User: The target is a DUF11 domain-containing protein from a Euryarchaeota archaeon.

Target sequence: MSFLEGIEKQEVPPPEPPRPTVKAPPGTFGLKVELKGADATTLTAGTSQDFEVLITNTGHEDDTIRVRVDLLYGTQETELPEWTVKVHGIEDKAWDVTFTKIYEKEIRLIAGGTRELTVAVTCPRGARFGDKVNVVVTGISSSDPDVQAKGNITAAARSAVVAVKTSIGHERTRRRTSGFSASSPPPRSAVTCSSRA

Starting nanobody, numbered sequentially along the chain like the target: EVQLQASGGGLVQAGGSLRLSCAASGSNFYIYNWAWYRQSPGKERELVAKSSGGRIGYADSVKGRFTISNDAAKNTVDLQMNSLKPEDTAVYYCNALLSKTGDISDPVLNVWGQGTQVTVSS

Here is the predicted structure of the unmutated complex.
């Protein structure tokens, strides 16, 4: 069983050039990667949220920035469903990012210039409560590869199933009406709610 | 600072085998993803194998011949390369995504090892 079945050829930038023997003065090249607004969320299985990522050339010269997006699921879980990530704002077509396909894209930024990217994160239909992804957006200066910056987006799955009354209080209503309904106070007692994704 | 140290490259006859190894050293880090990349002269760097928590992927050109494995306790990743072909000649690089804390929501570092040359003669 292979996650790389059908890997397409990708346009991958050439290897980093040899480092120069004379380094440019501090501030010649610089980068910043920021989340505009939210950098974390909890998503119901099958739903999506957009995140706005700003990449800024903080240096004094124009630069070509290599943009890499990586999905981290943690080191121990072997059965996590794969989250879907799409990046908009580099080319006309959205960039589909998956664990098994590594693809860098380049953007050109004048000194002081900023590019806004939209990163759409979709929680998979099979996600279980508490499943997480960290989406790492890294910018790397082509002019000075030691100049890098990154932003992180953290998303966690929550159940689409609303809390239901416990089995102690024999009930037919529960998890069902919608993904966001609160438990009504039944005639009895605190009950434990369960969630399903 | 976390550093990656790759070893195991060398010259081998076609049909032979090599095992590459990469070890992470430093203080207080947790590795999320391991990867092996390679680059041949005149070609783009390409992913060869990737491992994260038991998710494993291989490029089609190496599937069935190469095996990636890692040892979380030692913070190492290996690439066993069997049935080597002249087309496998390249500089091989190990790569890790890691954090200093092990909390997946915390800042993540993207660390590269030095390349190690693999040459397969016909």
């Amino acid at each position: 069983m292979s996650f790389l079945e059908g890997i397409e050829k990708q346009e991958v930038p050439p290897p980093e050039p040899p480092r120069p023997t004379v380094k440019a003065p501090p501030g010649t090249f610089g980068l910043k990667v920021e989340l505009k607004g939210a950098d974390a969320t909890t998503l119901t299985a099958g739903t999506s949220q957009d995140f706005e990522v700003l990449i800024t050339n903080t240096g004094h010269e124009d630069d070509t920035i290599r943009v890499r997006v990586d999905l981290l699921y943690g080191t121990q879980e072997t059965e996590l469903p794969e989250w879907t990530v799409k990046v908009h704002g580099i080319e006309d077509k959205a960039w589909d990012v998956t664990f098994t396909k590594i693809y860098e894209k380049e953007i050109r930024l004048i000194a002081g210039g900023t590019r806004e990217l939209t990163v759409a994160v979709t929680c998979p239909r099979g996600a279980r409560f508490g499943d997480k992804v960290n989406v790492v957006v890294t910018g790397i200066s082509s002019s000075d590869p030691d100049v890098q910056a990154k932003g992180n987006i953290t998303a966690a799955a929550r159940s689409a199933v609303v809390a239901v009354k416990t089995s102690i209080g024999h009930e037919r209503t529960r998890r069902r009406t919608s993904g966001f309904s609160a438990s009504s106070p039944p005639p009895r007692s605190a009950v434990t709610c369960s969630s399903r994704a | 600072e976390v550093q990656l140290q790759a070893s195991g490259g060398g010259l081998v006859q076609a049909g032979g085998s090599l095992r590459l190894s990469c070890a992470a050293s430093g203080s207080n880090f947790y590795i999320y993803n391991w990867a092996w990349y390679r680059q041949s002269p005149g070609k783009e760097r390409e992913l060869v194998a990737k491992s994260s928590g038991g998710r494993i992927g291989y490029a089609d050109s190496v599937k069935g011949r190469f095996t990636i494995s890692n040892d979380a306790a030692k913070n190492t990743v290996d690439l066993q390369m069997n049935s080597l072909k002249p087309e496998d000649t390249a500089v091989y690089y190990c790569n890790a995504l890691l954090s200093k804390t092990g909390d997946i929501s915390d800042p993540v570092l993207n660390v590269w090892g030095q390349g190690t040359q693999v040459t397969v003669s016909s």

Model: Every structure and binding verdict here is a prediction from a modelled interface, not a measurement.

User: In the first round, does Y32Q + S52Q bring about stronger predicted binding than the starting design?

Model: Yes, far stronger binding is predicted. The starting nanobody has no reliable placement on the target. Now Gln52 in its CDR2 loop rests against target Leu72, Tyr73 and Phe99 and hydrogen-bonds to the Tyr73 backbone, while Gln32 in CDR1 only grazes Leu72. Glutamine offers more reach than serine and keeps a polar tip, though neither substitution can be credited alone. Both carry forward as the running best.

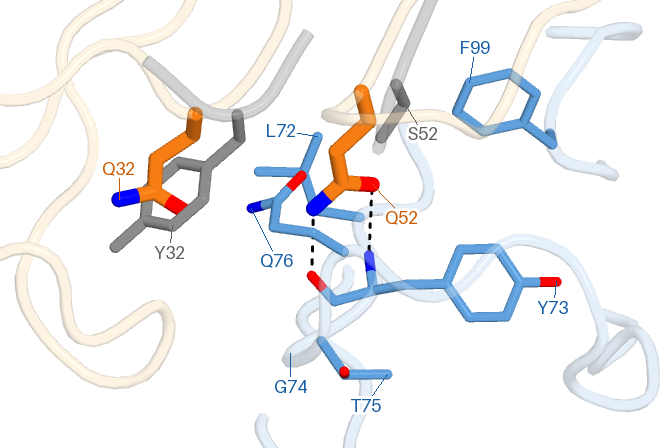
Y32Q + S52Q near target Leu72, Tyr73 and Phe99, with old side chains gray, new ones orange and target residues blue. Dashes in these pictures mark polar contacts in a single prediction; the description keeps to bonds found in a majority of the models.

User: Does the K50V + D106A variant lose affinity for the target?

Model: Yes, it is predicted to lose affinity, so it is dropped. Binder Lys50 in CDR2 forms a salt bridge with target Asp70 and hydrogen-bonds to the backbones of Leu71 and Phe99. Valine keeps only a nonpolar contact with Phe99, and the nanobody moves. Binder position 106 in CDR3 skims target Asn134 and Asn152 either way, so losing the lysine is the likelier cause.

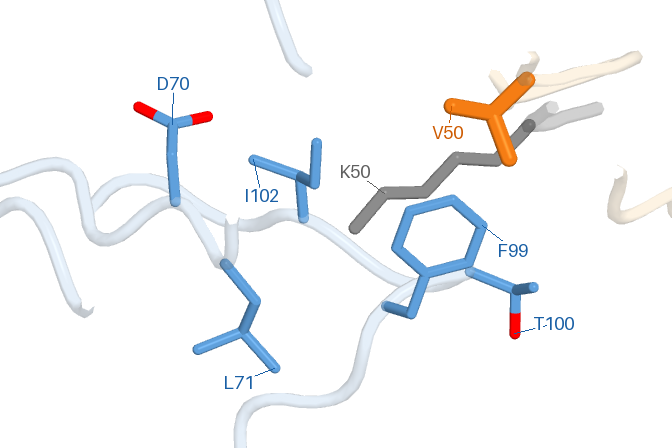
K50V beside target Asp70, Leu71 and Phe99.

User: What is the verdict on G57H: tighter, looser or the same?

Model: Looser, by prediction. Binder Gly57 in CDR2 hardly reaches target Phe99 and Thr100, whereas histidine presses against both. The nanobody repositions, losing hydrogen bonds from its Tyr37 to target Arg68 and from its Lys50 to the target Leu71 backbone. There may be too little room for the ring, and glycine stays.

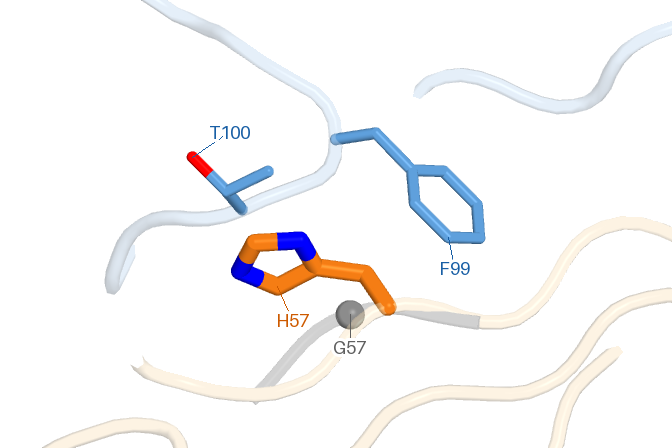
G57H beside target Phe99 and Thr100.

User: Is N110D affinity-enhancing, affinity-reducing or neutral?

Model: Affinity-enhancing in the model. Binder Asn110 in CDR3 only brushes target Arg68, Thr138 and Gln148. Aspartate is similar in size but negatively charged, and it forms salt bridges with target Arg68 and Lys150. That pairing apparently outweighs what is lost as the nanobody resettles: the same Tyr37 and Lys50 hydrogen bonds, and binder Leu47's contact with target Thr100. N110D joins the running best.

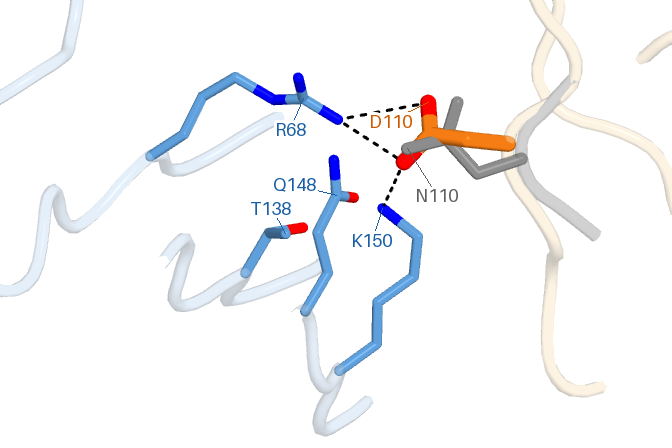
N110D near target Arg68 and Lys150, with the old binder laid onto the new pose.

User: Does L97I bring about stronger binding than the running best?

Model: No, predicted binding is about the same. Leucine and isoleucine at this CDR3 position both lie against target Asp70 and Leu72, as suits nonpolar side chains of equal size. Binder Gln32 loses touch with target Leu72 at no evident cost. The running best keeps Leu97.

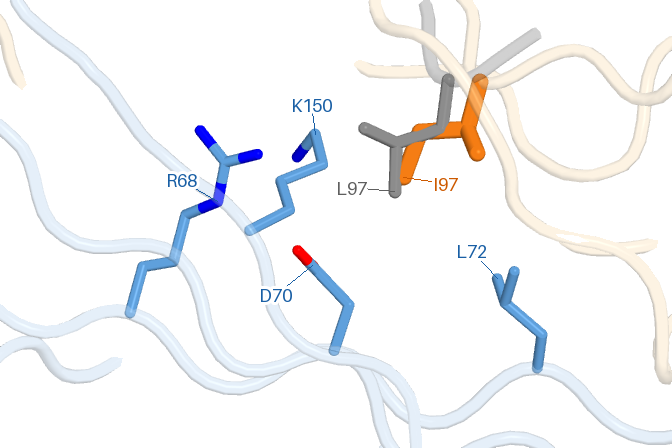
L97I beside target Asp70 and Leu72.

User: Does L97F + I104L lose affinity?

Model: Yes, affinity is expected to fall. Binder Phe97 still meets target Asp70 and Leu72. In the same loop, Leu104 keeps the isoleucine's contacts with target Tyr73 and Gly74 and its backbone hydrogen bond to Asn134, but trades packing along Lys132 to Asn134 for Leu72. As the nanobody moves, its Lys50 regains the bond to target Leu71 but loses the Asp70 salt bridge. Either substitution could be responsible, and neither is kept.

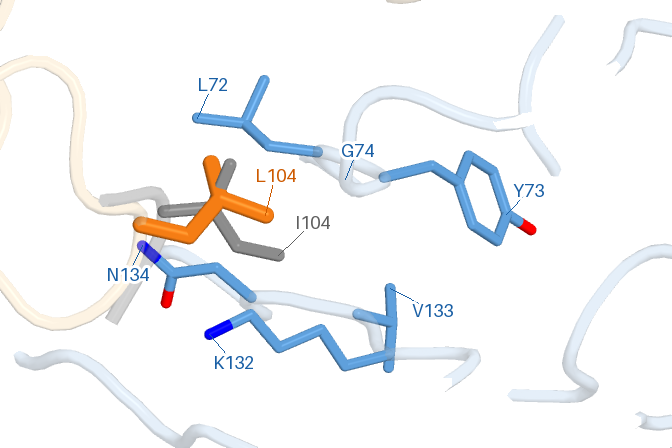
I104L among target Leu72, Tyr73, Gly74, Lys132 and Asn134.

User: Is R55K + G57T tighter, looser or the same?

Model: Far looser in the prediction, with no dependable binding position left. Binder Arg55 in CDR2 normally lies against target Tyr73 and Phe99 and hydrogen-bonds to the Thr75 backbone. Lysine keeps the charge but lacks arginine's flat guanidinium group, while threonine adds bulk at binder position 57. Their effects cannot be separated, and both are discarded.

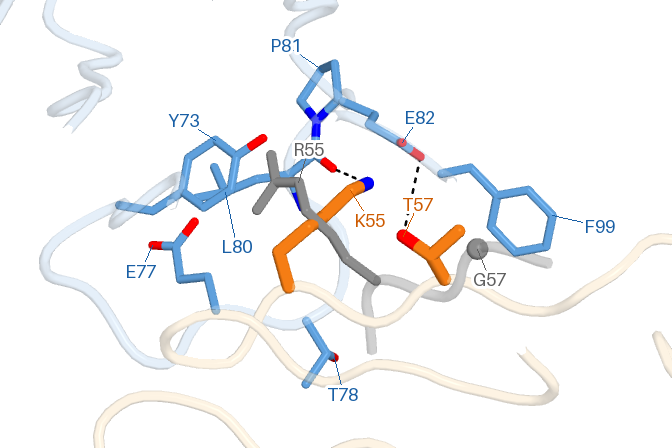
R55K + G57T with target Tyr73, Glu82 and Phe99.

User: How would you classify S105R + D106E?

Model: As affinity-reducing, by prediction. Binder Arg105 in CDR3 touches target Thr154 just as serine does, and Glu106 stays on the fringe of target Asn134 and Asn152. The longer side chains find no new partners, the nanobody shifts, and its Ile104 loses contact with target Val133. These small changes explain little, and the running best stands.

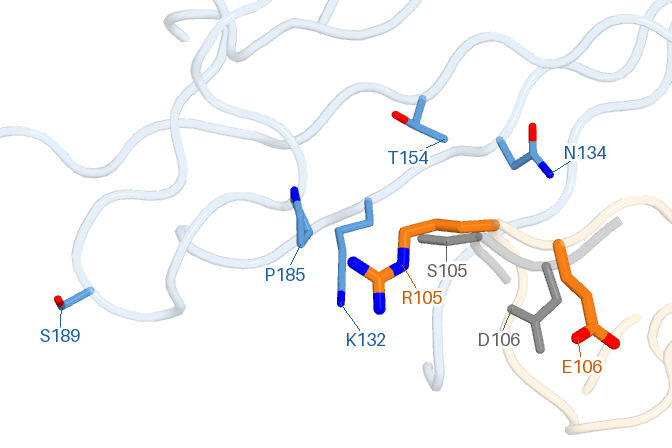
S105R + D106E near target Lys132, Asn134 and Thr154.

User: Does R55F strengthen binding over the running best?

Model: No, predicted binding weakens greatly. Phenylalanine preserves the binder's contact with target Tyr73 and Phe99 and adds Glu82, but cannot replace arginine's hydrogen bond to the Thr75 backbone. In the altered pose, binder Asp110 also loses its salt bridge with target Lys150. Packing alone seems insufficient here, so Arg55 stays.

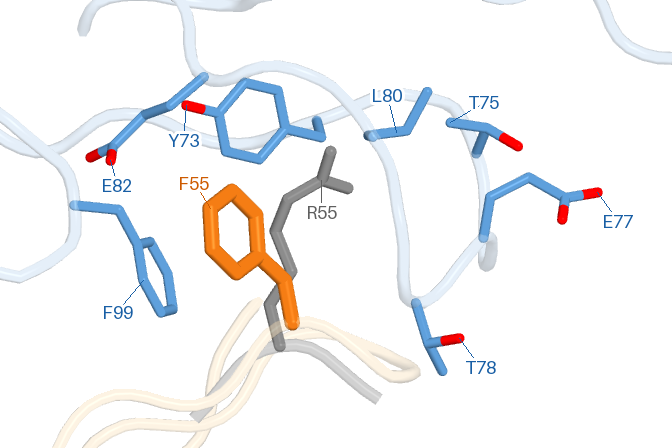
R55F among target Tyr73, Thr75, Glu82 and Phe99.

User: Does the K50E + R55N variant lose affinity?

Model: Yes, a large loss is predicted, and the model cannot place the nanobody with confidence. Glutamate puts a negative charge where binder Lys50 pairs with target Asp70, which should repel. Asparagine is probably too short to match binder Arg55's reach across target Tyr73, Phe99 and Thr75. Either could be damaging, and neither carries forward.

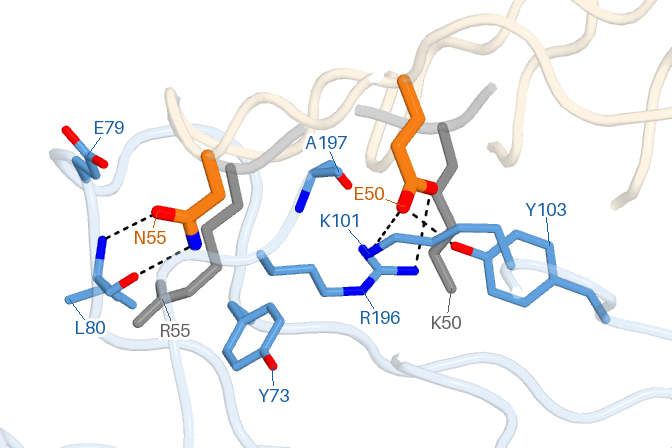
K50E + R55N with target Tyr73, Glu79, Leu80 and Lys101.

User: What is the verdict on I104V?

Model: Tighter, according to the model. Valine is a carbon smaller than isoleucine and keeps the binder's contacts with target Tyr73, Gly74 and Lys132, along with the backbone hydrogen bond to Asn134. It gives up packing against Val133 and Asn134 and picks up Leu72. The backbone of binder Asp106 now also bonds to target Asn134, suggesting that CDR3 seats better against this strand. I104V joins the running best.

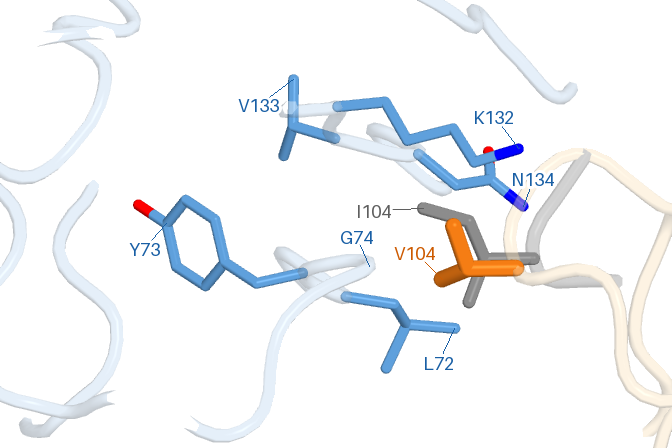
I104V among target Leu72, Tyr73, Gly74, Lys132 and Asn134.

User: Is V104Y affinity-enhancing, affinity-reducing or neutral?

Model: Strongly affinity-reducing in the prediction. Tyrosine retains target Tyr73, Gly74 and the backbone bond to Asn134, but loses Leu72 and Lys132. The ring appears too large and displaces the nanobody. Binder Asp103 loses its salt bridge with target Lys132, and the backbone bonds from binder Gly53 to target Gln76 and binder Asp106 to target Asn134 disappear. Val104 stays.

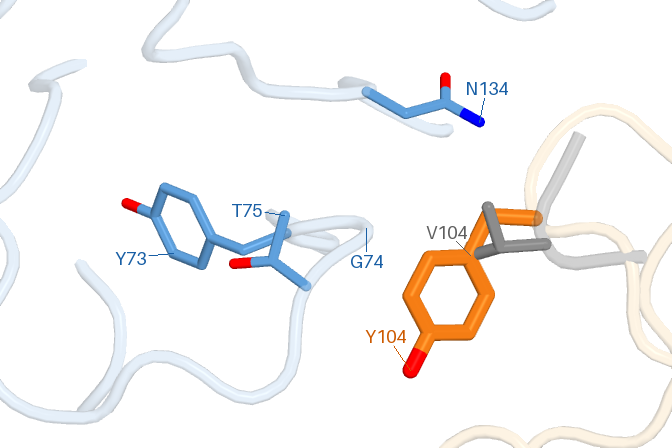
V104Y near target Tyr73, Gly74 and Asn134, with the old binder laid onto the new pose.

User: Does N33S + L97I bind more strongly than the running best?

Model: No, it is predicted to bind much more weakly. Binder Asn33 in CDR1 sits against target Leu72, which serine scarcely reaches, and binder Ile97 keeps Leu72 but leaves Asp70. The nanobody moves and gains some contacts, including a hydrogen bond from its Gln52 to the target Leu71 backbone. However, its Gly53, Arg55 and Asp106 lose hydrogen bonds to target Gln76, Glu77 and Asn134, respectively. The pair is dropped.

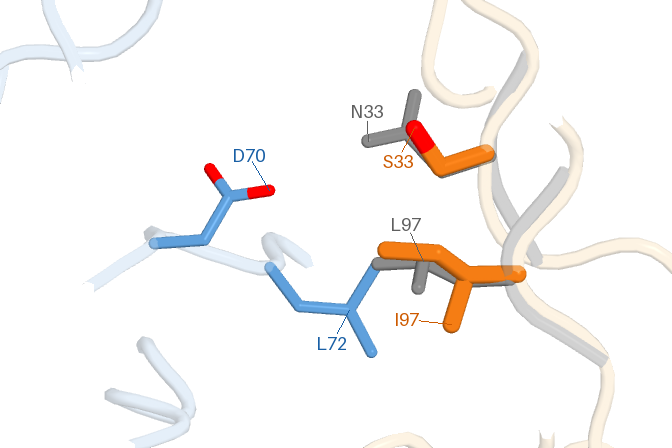
N33S + L97I beside target Asp70 and Leu72, with the old binder laid onto the new pose.

User: Does N33S alone lose affinity?

Model: Yes, the model predicts a loss, though a smaller one than for the pair. Serine again falls short of target Leu72. Binder Asp106 loses its bond to target Asn134, while binder Lys50 regains one to target Leu71. Asparagine probably covers Leu72 better, and it stays. The comparison also suggests that L97I, neutral earlier, carries a cost in this setting.

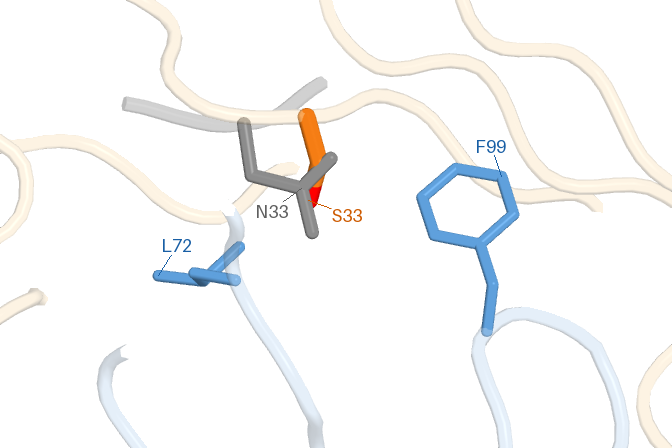
N33S near target Leu72 and Phe99.

User: Is S105Y tighter, looser or the same?

Model: Much looser, as modelled. Binder Ser105 touches target Thr154, and tyrosine adds contact with Lys132 and a hydrogen bond to the Ala155 backbone. Yet the nanobody shifts, and its Gly53 loses the backbone bond to target Gln76. Accommodating the ring may disturb the wider fit despite these local gains, so serine stays.

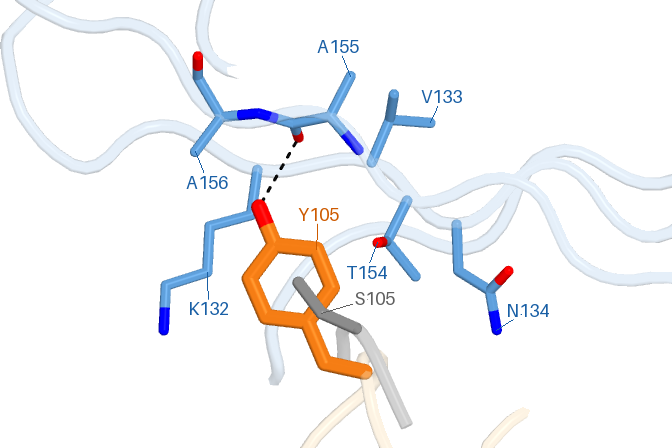
S105Y beside target Lys132, Thr154 and Ala155.

User: How would you classify Q52L?

Model: As sharply affinity-reducing in the model. Binder Gln52 contacts target Leu72 and Phe99 and hydrogen-bonds to the Tyr73 backbone. Leucine lies against Tyr73 and Phe99 but has no polar tip for that bond. Binder Arg55 gains contact with target Leu80 as the pose changes, but the binder's hydrogen bonds to target Gln76, Glu77 and, through Asp106, Asn134 are lost. The amide seems to anchor CDR2, and Gln52 stays.

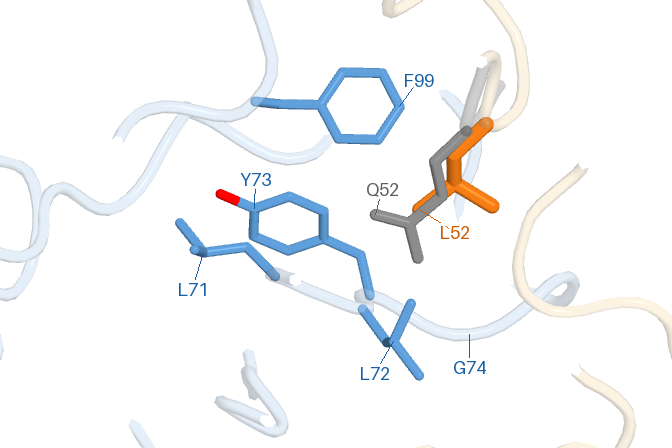
Q52L near target Leu72, Tyr73 and Phe99, with the old binder laid onto the new pose.

User: Does N33Y + D110R bring about stronger binding?

Model: No, far weaker binding is predicted. Binder Tyr33 still meets target Leu72. Binder Arg110 finds a salt bridge with target Asp70, but gives up aspartate's pairing with Arg68 and Lys150 and puts a positive charge close to Arg68. The nanobody moves, parting its Leu97 from target Asp70 and its Val108 from target Val136. Charge reversal is the likely cause, although tyrosine may contribute. Neither substitution is kept.

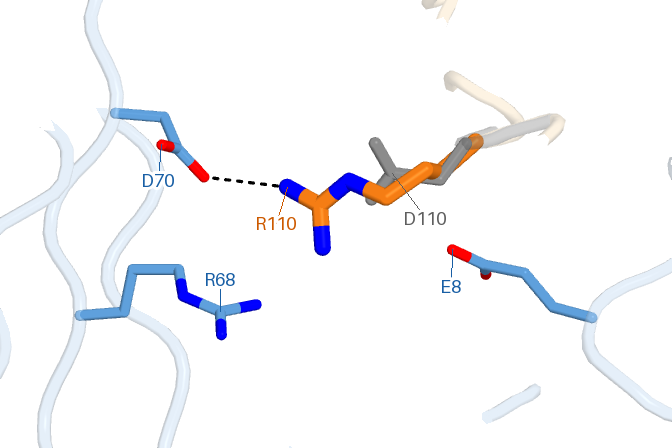
D110R near target Arg68 and Asp70, with the old binder laid onto the new pose.

User: Does the V104N variant lose affinity?

Model: Yes, a large loss is expected. Asparagine keeps the binder's backbone bond to target Asn134 and adds a hydrogen bond to the Tyr73 backbone, but gives up valine's packing against Leu72, Tyr73, Gly74 and Lys132. The nanobody shifts, and its Gly53 again loses target Gln76. A polar bond apparently cannot replace that nonpolar fit, so Val104 stays.

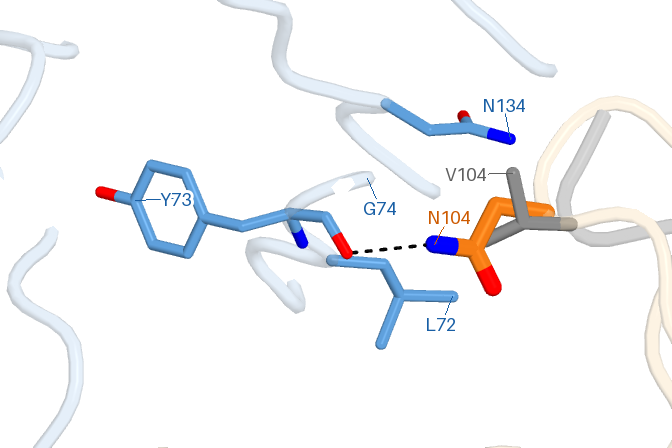
V104N near target Leu72, Tyr73, Gly74 and Asn134, with the old binder laid onto the new pose.

User: Which design is best overall?

Model: The one carrying Y32Q + S52Q + I104V + N110D. It is predicted to bind far better than the start, with moderate confidence in the modelled interface.

Final sequence: EVQLQASGGGLVQAGGSLRLSCAASGSNFYIQNWAWYRQSPGKERELVAKSQGGRIGYADSVKGRFTISNDAAKNTVDLQMNSLKPEDTAVYYCNALLSKTGDVSDPVLDVWGQGTQVTVSS

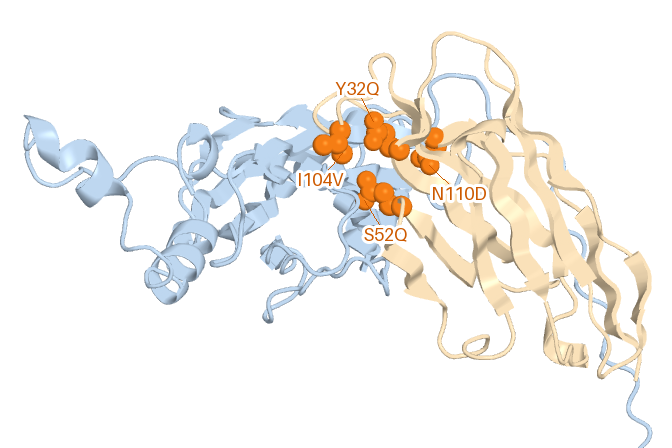
The whole final complex, with the target pale blue, the binder pale orange and side chains that differ from the start as orange spheres.

User: What does this target want from a binder?

Model: The predictions favor close, modestly sized packing around target Leu72, supplied by binder Asn33, Gln52, Leu97, Val104 and Val108. Position 104 does best with a small, branched, nonpolar side chain, seemingly letting the binder backbone at 104 and 106 bond to target Asn134.

They also favor matched charges: binder Lys50 opposite target Asp70, binder Asp110 opposite target Arg68 and Lys150, and binder Asp103 opposite target Lys132. In CDR2, Gln52 and Arg55 suit the site because they lie against target Phe99 while hydrogen-bonding to the backbone at Tyr73, Thr75 and Glu77.

The predictions argue against purely nonpolar side chains at binder positions 52 and 55, bulk at 57, 104 and 105, a polar residue at 104 and a shorter one at 33. Charge reversals at 50 and 110 also look unfavorable, though each appears only alongside another substitution. Several large predicted losses coincide with losing the backbone bond from binder Gly53 to target Gln76, so a new local contact seems worth little if it unsettles the rest of the interface.